User: The target is a GreA/GreB transcription elongation factor N-terminal domain protein from Candidatus Amesbacteria: MKISQLEEKLAELRGQLQRLETEEAEKIRRKRMLADMGDDFRENEGAKMVMEDHNLLHMRIFKLKKEIYEIKKALAAARGYNP

The starting binder is a nanobody, numbered sequentially along its chain: QVQLVESGGGLVQPGGSLRLSCAASGSIIDIFDMGWYRQAPGKQRELVAHISDRGTTKYADSVKGRFTISRDNAKNTVYLQMNSLKPEDTAVYYCNEVPFEVIYSGDLPGATPDSWGQGTQVTVSS

This is the structural model for those sequences.
Amino acid sequence: MKISQLEEKLAELRGQLQRLETEEAEKIRRKRMLADMGDDFRENEGAKMVMEDHNLLHMRIFKLKKEIYEIKKALAAARGYNP
Amino acid sequence: QVQLVESGGGLVQPGGSLRLSCAASGSIIDIFDMGWYRQAPGKQRELVAHISDRGTTKYADSVKGRFTISRDNAKNTVYLQMNSLKPEDTAVYYCNEVPFEVIYSGDLPGATPDSWGQGTQVTVSS
């Protein structure tokens, strides 16, 4: 893969990561805020759903960060860096 | 071949300052998270300062407020400004990329790069 293609892919993945970290975290905070306004069984279910959303967010972020790191290694190699 | 070369170390009195430089022979500083590590005699190498590819910084508690990591992508160089130096800062200082495992976990001391430069000695005399 050419350097320009790797740079473009890296920029794309960074954009995806930024959106995921920002919007998904905001969504989870909003769901938690709405659930916390309740004072009964529904509040408990909202907290459980927020916790599950955090686990899914964490996994998606991990996988994306790993993919980004692989592209960084490929870009460094294409630029002549051989650690 | 691309190499990372540390410089700027020396002998300094407690309370003094030093600025370390890490020059790369290739254009890699802008794509990796970069870090400064140190190794005192008889101790394991430790990460003391980290700068992300987006410019976010993080420091070990032992140096927070005294050390500043920075990056100049145009010069392909990473710096460590060390102020208020203490005898316990005496070590060989190394720069390197910060591996994915450290970036993700933040506290994985066993995940270090496989290869290292010669480093630069910092000695703070008591």

How does it sit?

Model: Every structure and binding outcome here is computed, not measured. The binder's CDR1 lies against the target helix around Lys72 and Ala76 and reaches Tyr81 in the following loop. CDR3 covers the helix from target Phe62 to Tyr69, while CDR2 forms salt bridges with target Arg14, Glu21 and Lys72.

User: In CDR3, Val98 only grazes target Tyr69. Would you expect Val98Phe to loosen the hold?

Model: No, the predicted hold is about the same, so the parent sequence stays. Phe98 finds no steady contact, which probably leaves its larger ring nothing to contribute.

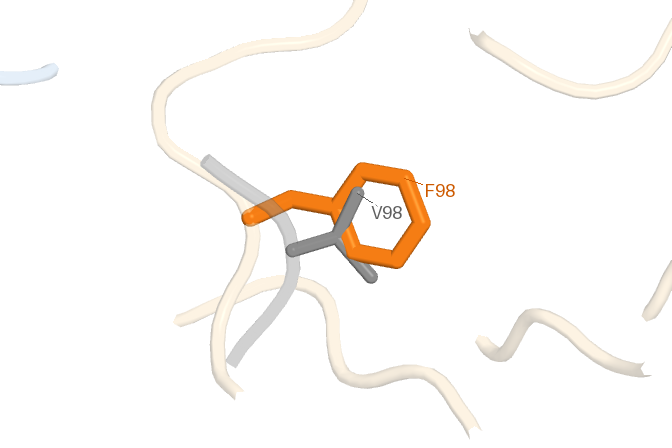
Val98Phe, with no target residue near enough to draw; close-ups show old side chains in gray, new ones in orange and target residues in blue. These views use one predicted model apiece and draw its polar contacts as dashes; a bond that most other predictions lack is treated as absent in the text.

User: Phe32 in CDR1 packs against target Tyr69, Lys72, Lys73, Ala76 and Tyr81. Is Phe32Tyr predicted to bind more strongly?

Model: No, more weakly, and no reliable pose emerges. The added hydroxyl may fit poorly in this enclosed spot.

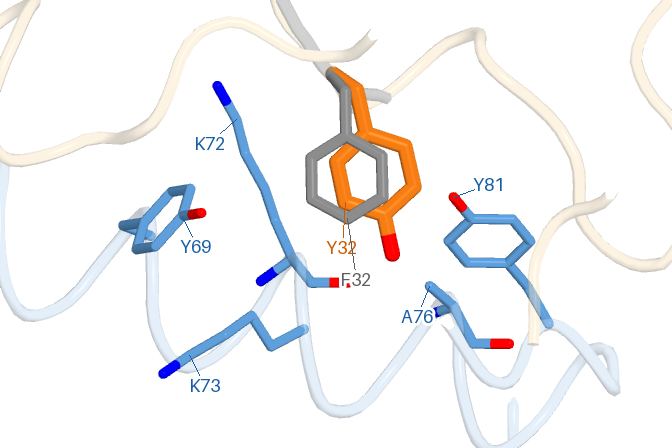
Phe32Tyr on the earlier pose, among target Tyr69, Lys72, Lys73, Ala76 and Tyr81.

User: Ile31 in CDR1 touches target Leu75 and Ala76, and its backbone hydrogen-bonds to Lys72. Phe100 in CDR3 lies on target Phe62, Lys65, Lys66 and Tyr69. Do Ile31Val and Phe100Leu together change the hold?

Model: Yes, the predicted hold weakens, and the pose is uncertain. Both side chains shrink and may lose packing, but neither can be blamed alone.

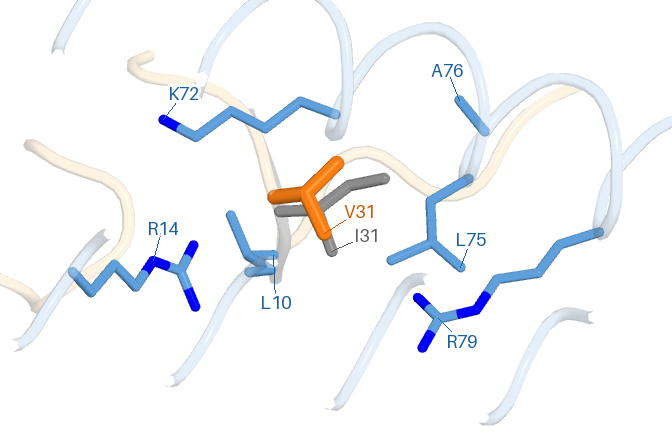
Ile31Val near target Lys72, Leu75, Ala76 and Arg79.

User: Would Ile31Leu, at that same site by target Leu75, bind better or worse than the parent sequence?

Model: About the same in the prediction, and it isn't kept. Leucine preserves size and hydrophobicity, but without a trustworthy pose, that tolerance is tentative.

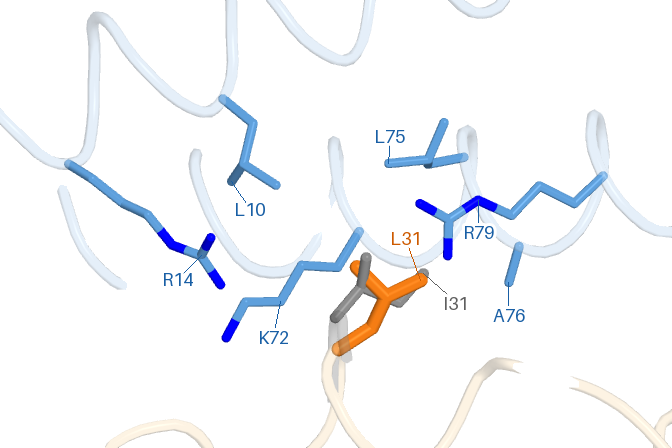
Ile31Leu near target Lys72, Leu75, Ala76 and Arg79.

User: Tyr104 in CDR3 hydrogen-bonds to target His58 and touches Phe62. Should Tyr104Val loosen the hold?

Model: No, it is predicted to tighten it, and this becomes the parent sequence. Val104 still touches target Phe62 but loses the hydrogen bond. The contacts don't explain the gain; perhaps a smaller residue suits the loop.

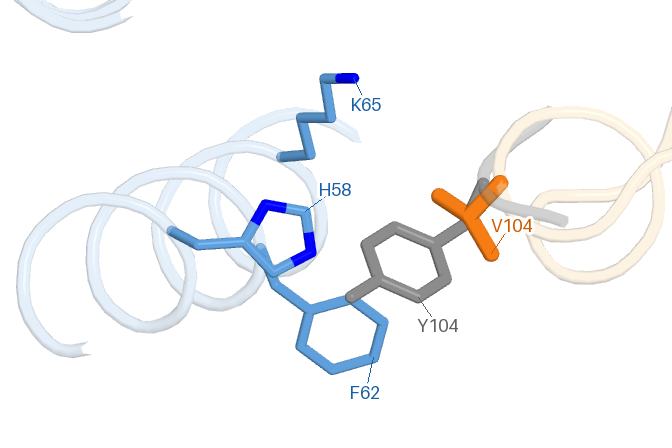
Tyr104Val beside target His58, Phe62 and Lys65.

User: In CDR1, Ser27's backbone hydrogen-bonds to target Arg79, Asp30 forms a salt bridge with it, and Phe32 rests on target Lys72, Lys73 and Ala76. Is a variant with Ser27Ile, Asp30Glu and Phe32Asp a stronger binder?

Model: No, it is predicted to be far weaker, with no dependable pose. Replacing a well-packed ring with a charge is a plausible cause, though the mutations aren't separated.

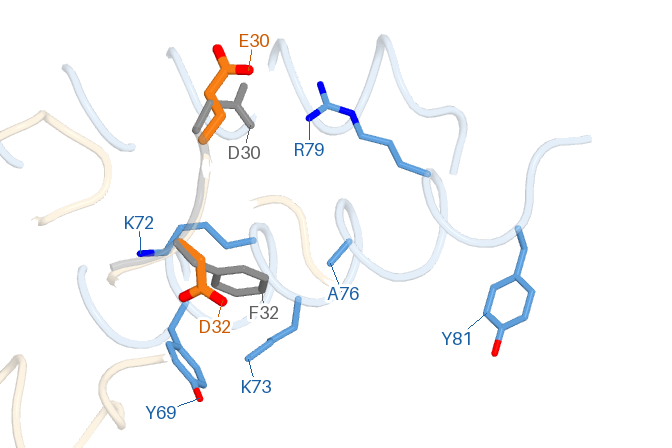
Phe32Asp and Asp30Glu near target Lys72, Lys73, Ala76 and Arg79.

User: Does Ser27Met alone, at that backbone contact with target Arg79, make a difference?

Model: Yes, the modelled hold is far weaker. No convincing pose emerges to show why, so this speaks only to methionine in the present surroundings.

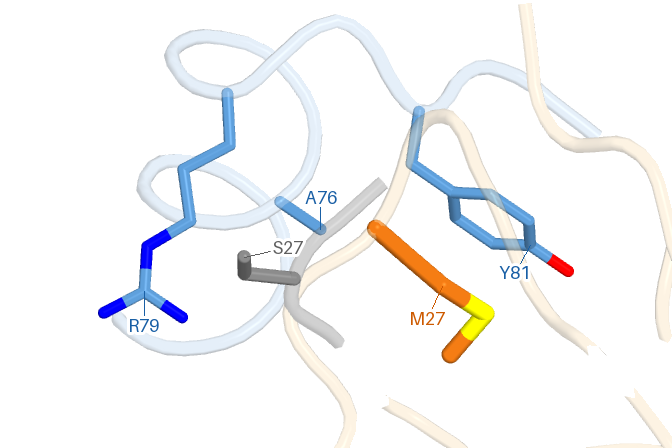
Ser27Met on the earlier pose, near target Ala76, Arg79 and Tyr81.

User: Gly26 in CDR1 has no steady contact, while Phe100 lies on target Phe62, Lys65, Lys66 and Tyr69. Would Gly26Asn with Phe100Asp bind better or worse?

Model: Better, by prediction, and both join the parent sequence. Asn26 touches target Tyr81. Asp100 sits against target Lys65, Ile68 and Tyr69 and forms a salt bridge with Lys72. The binder's Asp33 also pairs with that lysine, and its Pro99 settles on target Tyr69, while Val104 leaves the interface. An acid probably suits this lysine-rich helix, although the gain belongs to the pair.

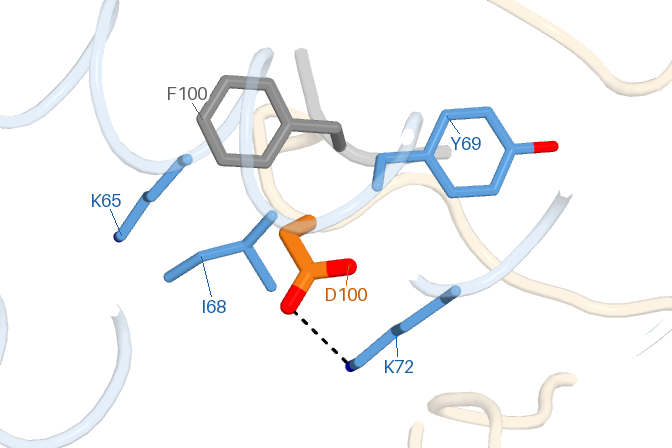
Phe100Asp with the old binder laid onto the new pose, beside target Lys65, Ile68, Tyr69 and Lys72.

User: With Val104 now off the target, would you expect the reversal, Val104Tyr, to loosen the hold?

Model: Yes, the computed hold loosens. Tyr104 makes no steady contact either. Valine has come out ahead in both backgrounds, possibly through an effect on loop shape.

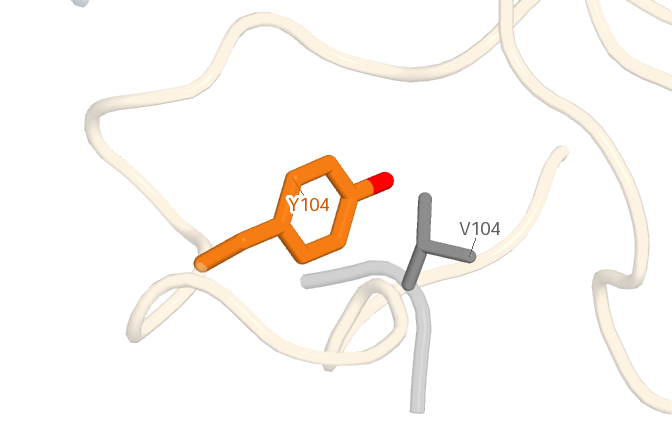
Val104Tyr with the old binder laid onto the new pose and no target residue near enough to draw.

User: Asp30 pairs with target Arg79, Phe32 sits between target Tyr69 and Tyr81, and Ser115 in CDR3 touches target Pro83. Do Asp30Pro, Phe32Leu and Ser115Glu make a stronger binder?

Model: No, a weaker one is predicted, in a different pose. Pro30 touches target Tyr81 but gives up the salt bridge, Leu32 only brushes target Tyr69 and Lys72, and Glu115 has no steady partner. Leucine may not fill the ring's space, but any of the mutations could contribute.

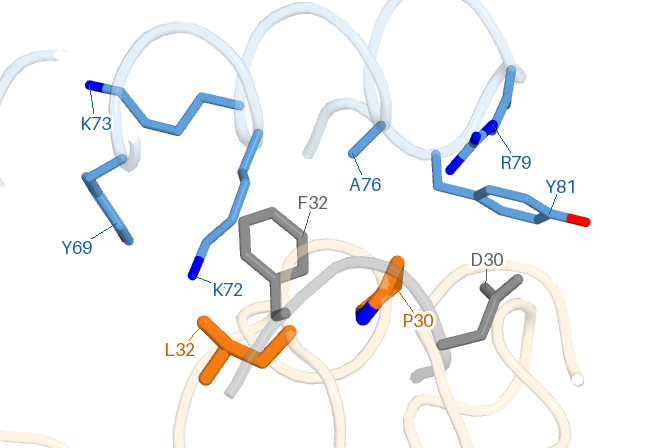
Phe32Leu and Asp30Pro near target Tyr69, Lys72, Arg79 and Tyr81.

User: Asn26 and Phe32 both touch target Tyr81. If we swap in Asn26Gly and Phe32Tyr, does the hold change?

Model: Yes, it is predicted to fall sharply. Gly26 only skims the target loop. Tyr32 keeps target Lys72, Ala76 and Tyr81 but loses Tyr69 and Lys73. The binder's Asp33 also loses its salt bridge, and its Glu97 leaves target Tyr69. This fits the earlier setback with Phe32Tyr, though losing Asn26 may matter too.

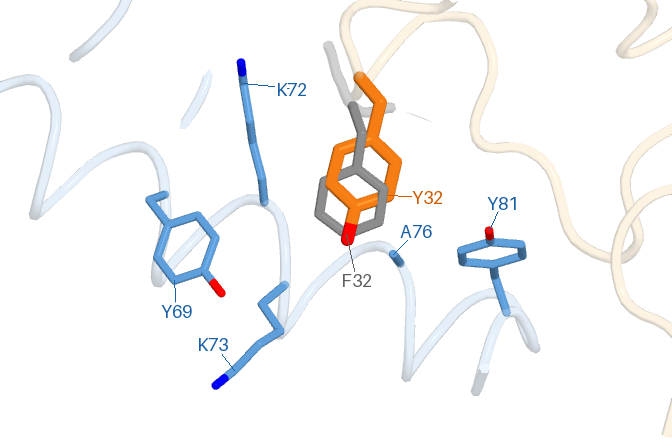
Phe32Tyr among target Tyr69, Lys72, Lys73, Ala76 and Tyr81.

User: Phe32 and Asp100 both contact target Tyr69 and Lys72. Would Phe32Ile with Asp100Leu bind better or worse?

Model: Far worse in the prediction, with no reliable pose. The pair removes both an aromatic ring and a charge partner for target Lys72, and either loss could be costly.

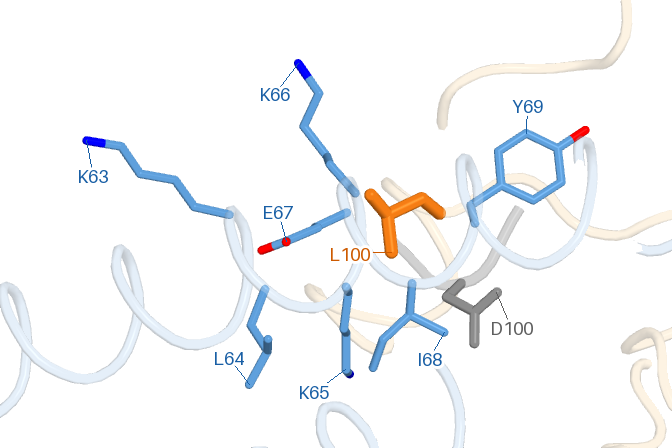
Asp100Leu on the earlier pose, near target Lys65, Ile68 and Tyr69.

User: Ile28 in CDR1 rests on target Tyr81. Would you expect Ile28Tyr to loosen the hold?

Model: No, the predicted hold tightens, giving a new parent sequence. Tyr28 stays on target Tyr81, and the binder's Ile31 now reaches it too, although Asp30 loses its salt bridge to target Arg79. A broad aromatic side chain probably packs better against the target's ring.

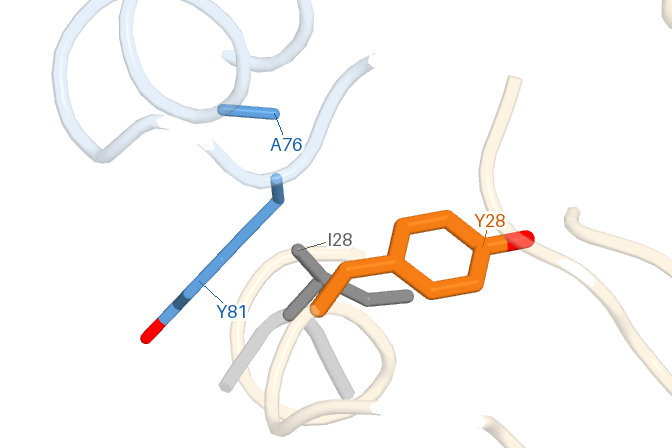
Ile28Tyr beside target Ala76 and Tyr81.

User: Asp53 in CDR2 forms salt bridges with target Arg14 and Lys72. Is Asp53Trp a stronger binder?

Model: No, it is predicted to be much weaker, and its pose is unresolved. Tryptophan likely crowds the site while leaving those positive charges without their partner.

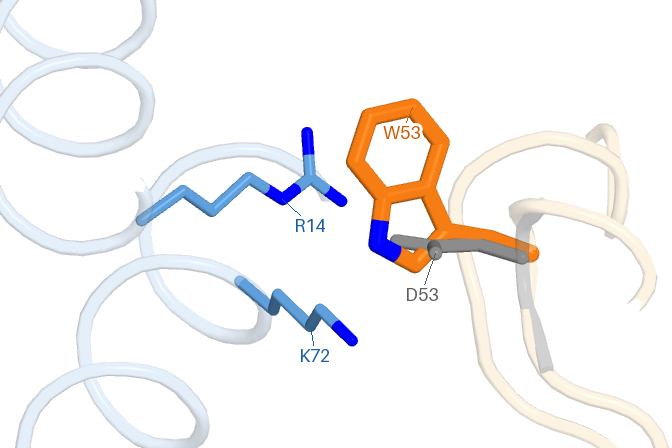
Asp53Trp on the earlier pose, near target Arg14 and Lys72.

User: Pro99 in CDR3 lies against target Tyr69. Does Pro99Leu hold on any differently?

Model: Yes, the computed hold is far weaker, with no firm pose. Leucine is also hydrophobic, so proline's shape or rigidity may be what counts, perhaps by positioning neighbouring Asp100.

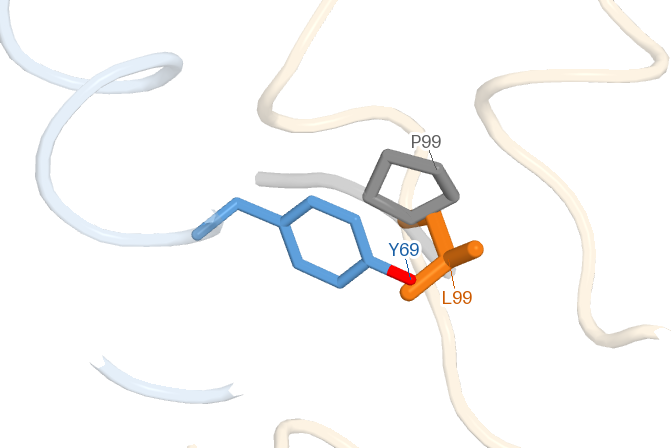
Pro99Leu beside target Tyr69.

User: Asn26 touches target Tyr81. Would Asn26Phe bind better or worse?

Model: Neither; the prediction is about level, so Asn26 stays. Phe26 packs on target Ala76, Arg79 and Gly80, and the binder's Asp30 regains its salt bridge. But Tyr28 and Ile31 come off target Tyr81, so gains and losses may cancel.

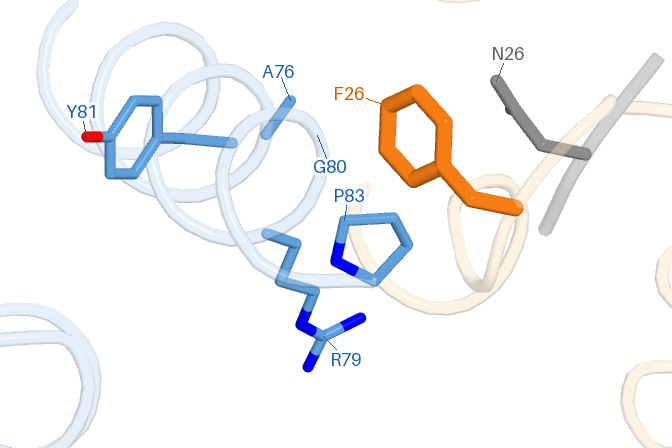
Asn26Phe near target Ala76, Arg79, Gly80 and Tyr81.

User: Asp100 lies along target Lys65, Ile68 and Tyr69 and pairs with Lys72. Should Asp100Asn loosen the hold?

Model: Yes, the predicted loss is large. Asn100 touches only target Lys65, and the salt bridge disappears. Asparagine is nearly the same size but neutral, which strongly suggests that the negative charge matters.

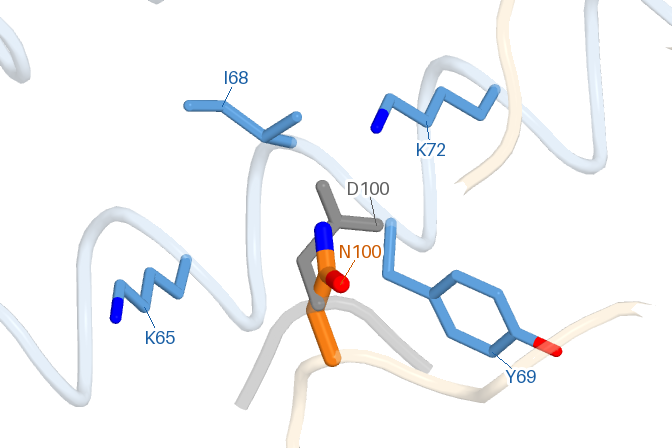
Asp100Asn beside target Lys65, Ile68, Tyr69 and Lys72.

User: Arg54 in CDR2 began paired with target Glu21 but now has no steady contact. Is Arg54Asp a stronger binder?

Model: No, it is expected to bind about as well and isn't kept. Asp54 finds no partner either, despite target Arg14 nearby. An acid seems to help only where it can pair directly.

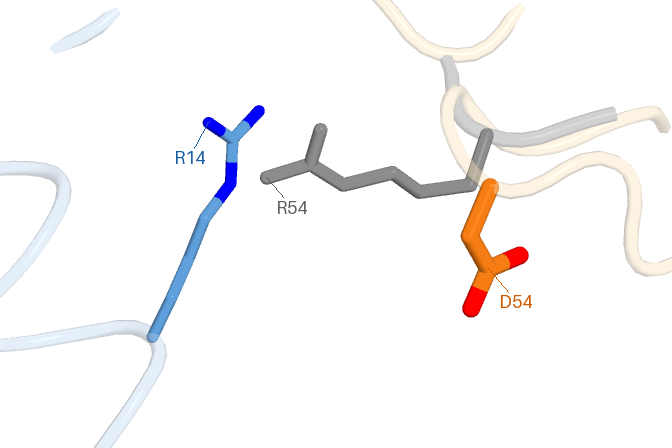
Arg54Asp near target Arg14.

User: Ser27 now touches target Tyr81, Lys58 in CDR2 has no steady contact, and Glu97 in CDR3 packs on and hydrogen-bonds to target Tyr69. Do Ser27Met, Lys58Asn and Glu97Met change the hold?

Model: Yes, the predicted hold improves, and all are kept. Met27 packs on target Ala76, Asn58 stays off the interface, and Met97 only grazes target Tyr69. The binder's Ser25 meets target Tyr81 as Asn26 and Ile31 leave it, and Tyr28 hydrogen-bonds to the backbone of target Asn82. Ser27Met alone fared very badly earlier, so a rearranged CDR1 may now accommodate it, but no single mutation earns the credit.

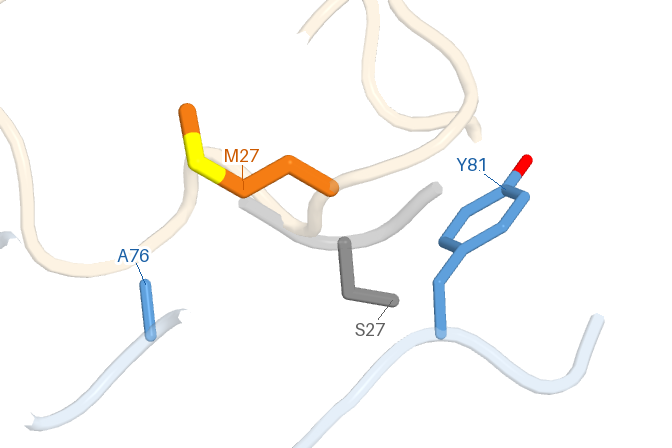
Ser27Met with the old binder laid onto the new pose, beside target Ala76 and Tyr81.

User: Which design comes out best overall?

Model: That variant, which carries Gly26Asn, Ser27Met, Ile28Tyr, Lys58Asn, Glu97Met, Phe100Asp and Tyr104Val. It is predicted to bind far better than the start, with a confidently modelled interface.

Its sequence is: QVQLVESGGGLVQPGGSLRLSCAASNMYIDIFDMGWYRQAPGKQRELVAHISDRGTTNYADSVKGRFTISRDNAKNTVYLQMNSLKPEDTAVYYCNMVPDEVIVSGDLPGATPDSWGQGTQVTVSS

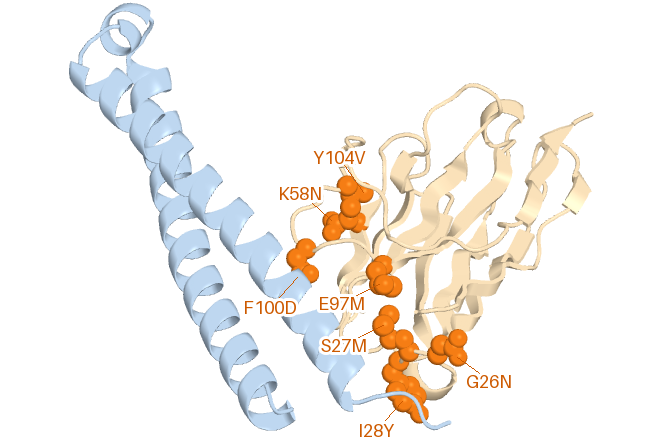
The whole final complex, with the target pale blue, the binder pale orange and side chains that differ from the start as orange spheres.

User: What does this target want from a binder?

Model: The predictions favor well-placed acids against its positive charges. The binder's Asp33 and Asp100 pair with target Lys72, and its Asp53 with target Arg14. The case for charge is clearest at position 100.

They also favor closely fitted rings: the binder's Phe32 among target Tyr69, Lys72, Lys73 and Ala76, its Pro99 on target Tyr69, and its Tyr28 on target Tyr81. Hydrophobic Ile31 covers target Leu75, and Met27 covers target Ala76, though methionine's value appears to depend on its surroundings. Valine is preferred to tyrosine at binder position 104, even without contact.

The predictions argue against neutralizing Asp100, putting a bulky residue in place of Asp53, swapping Pro99 for leucine, or replacing Phe32, since every variant that does so fares worse. Adding bulk or charge where it finds no partner, as at binder positions 98 and 54, brings no predicted gain.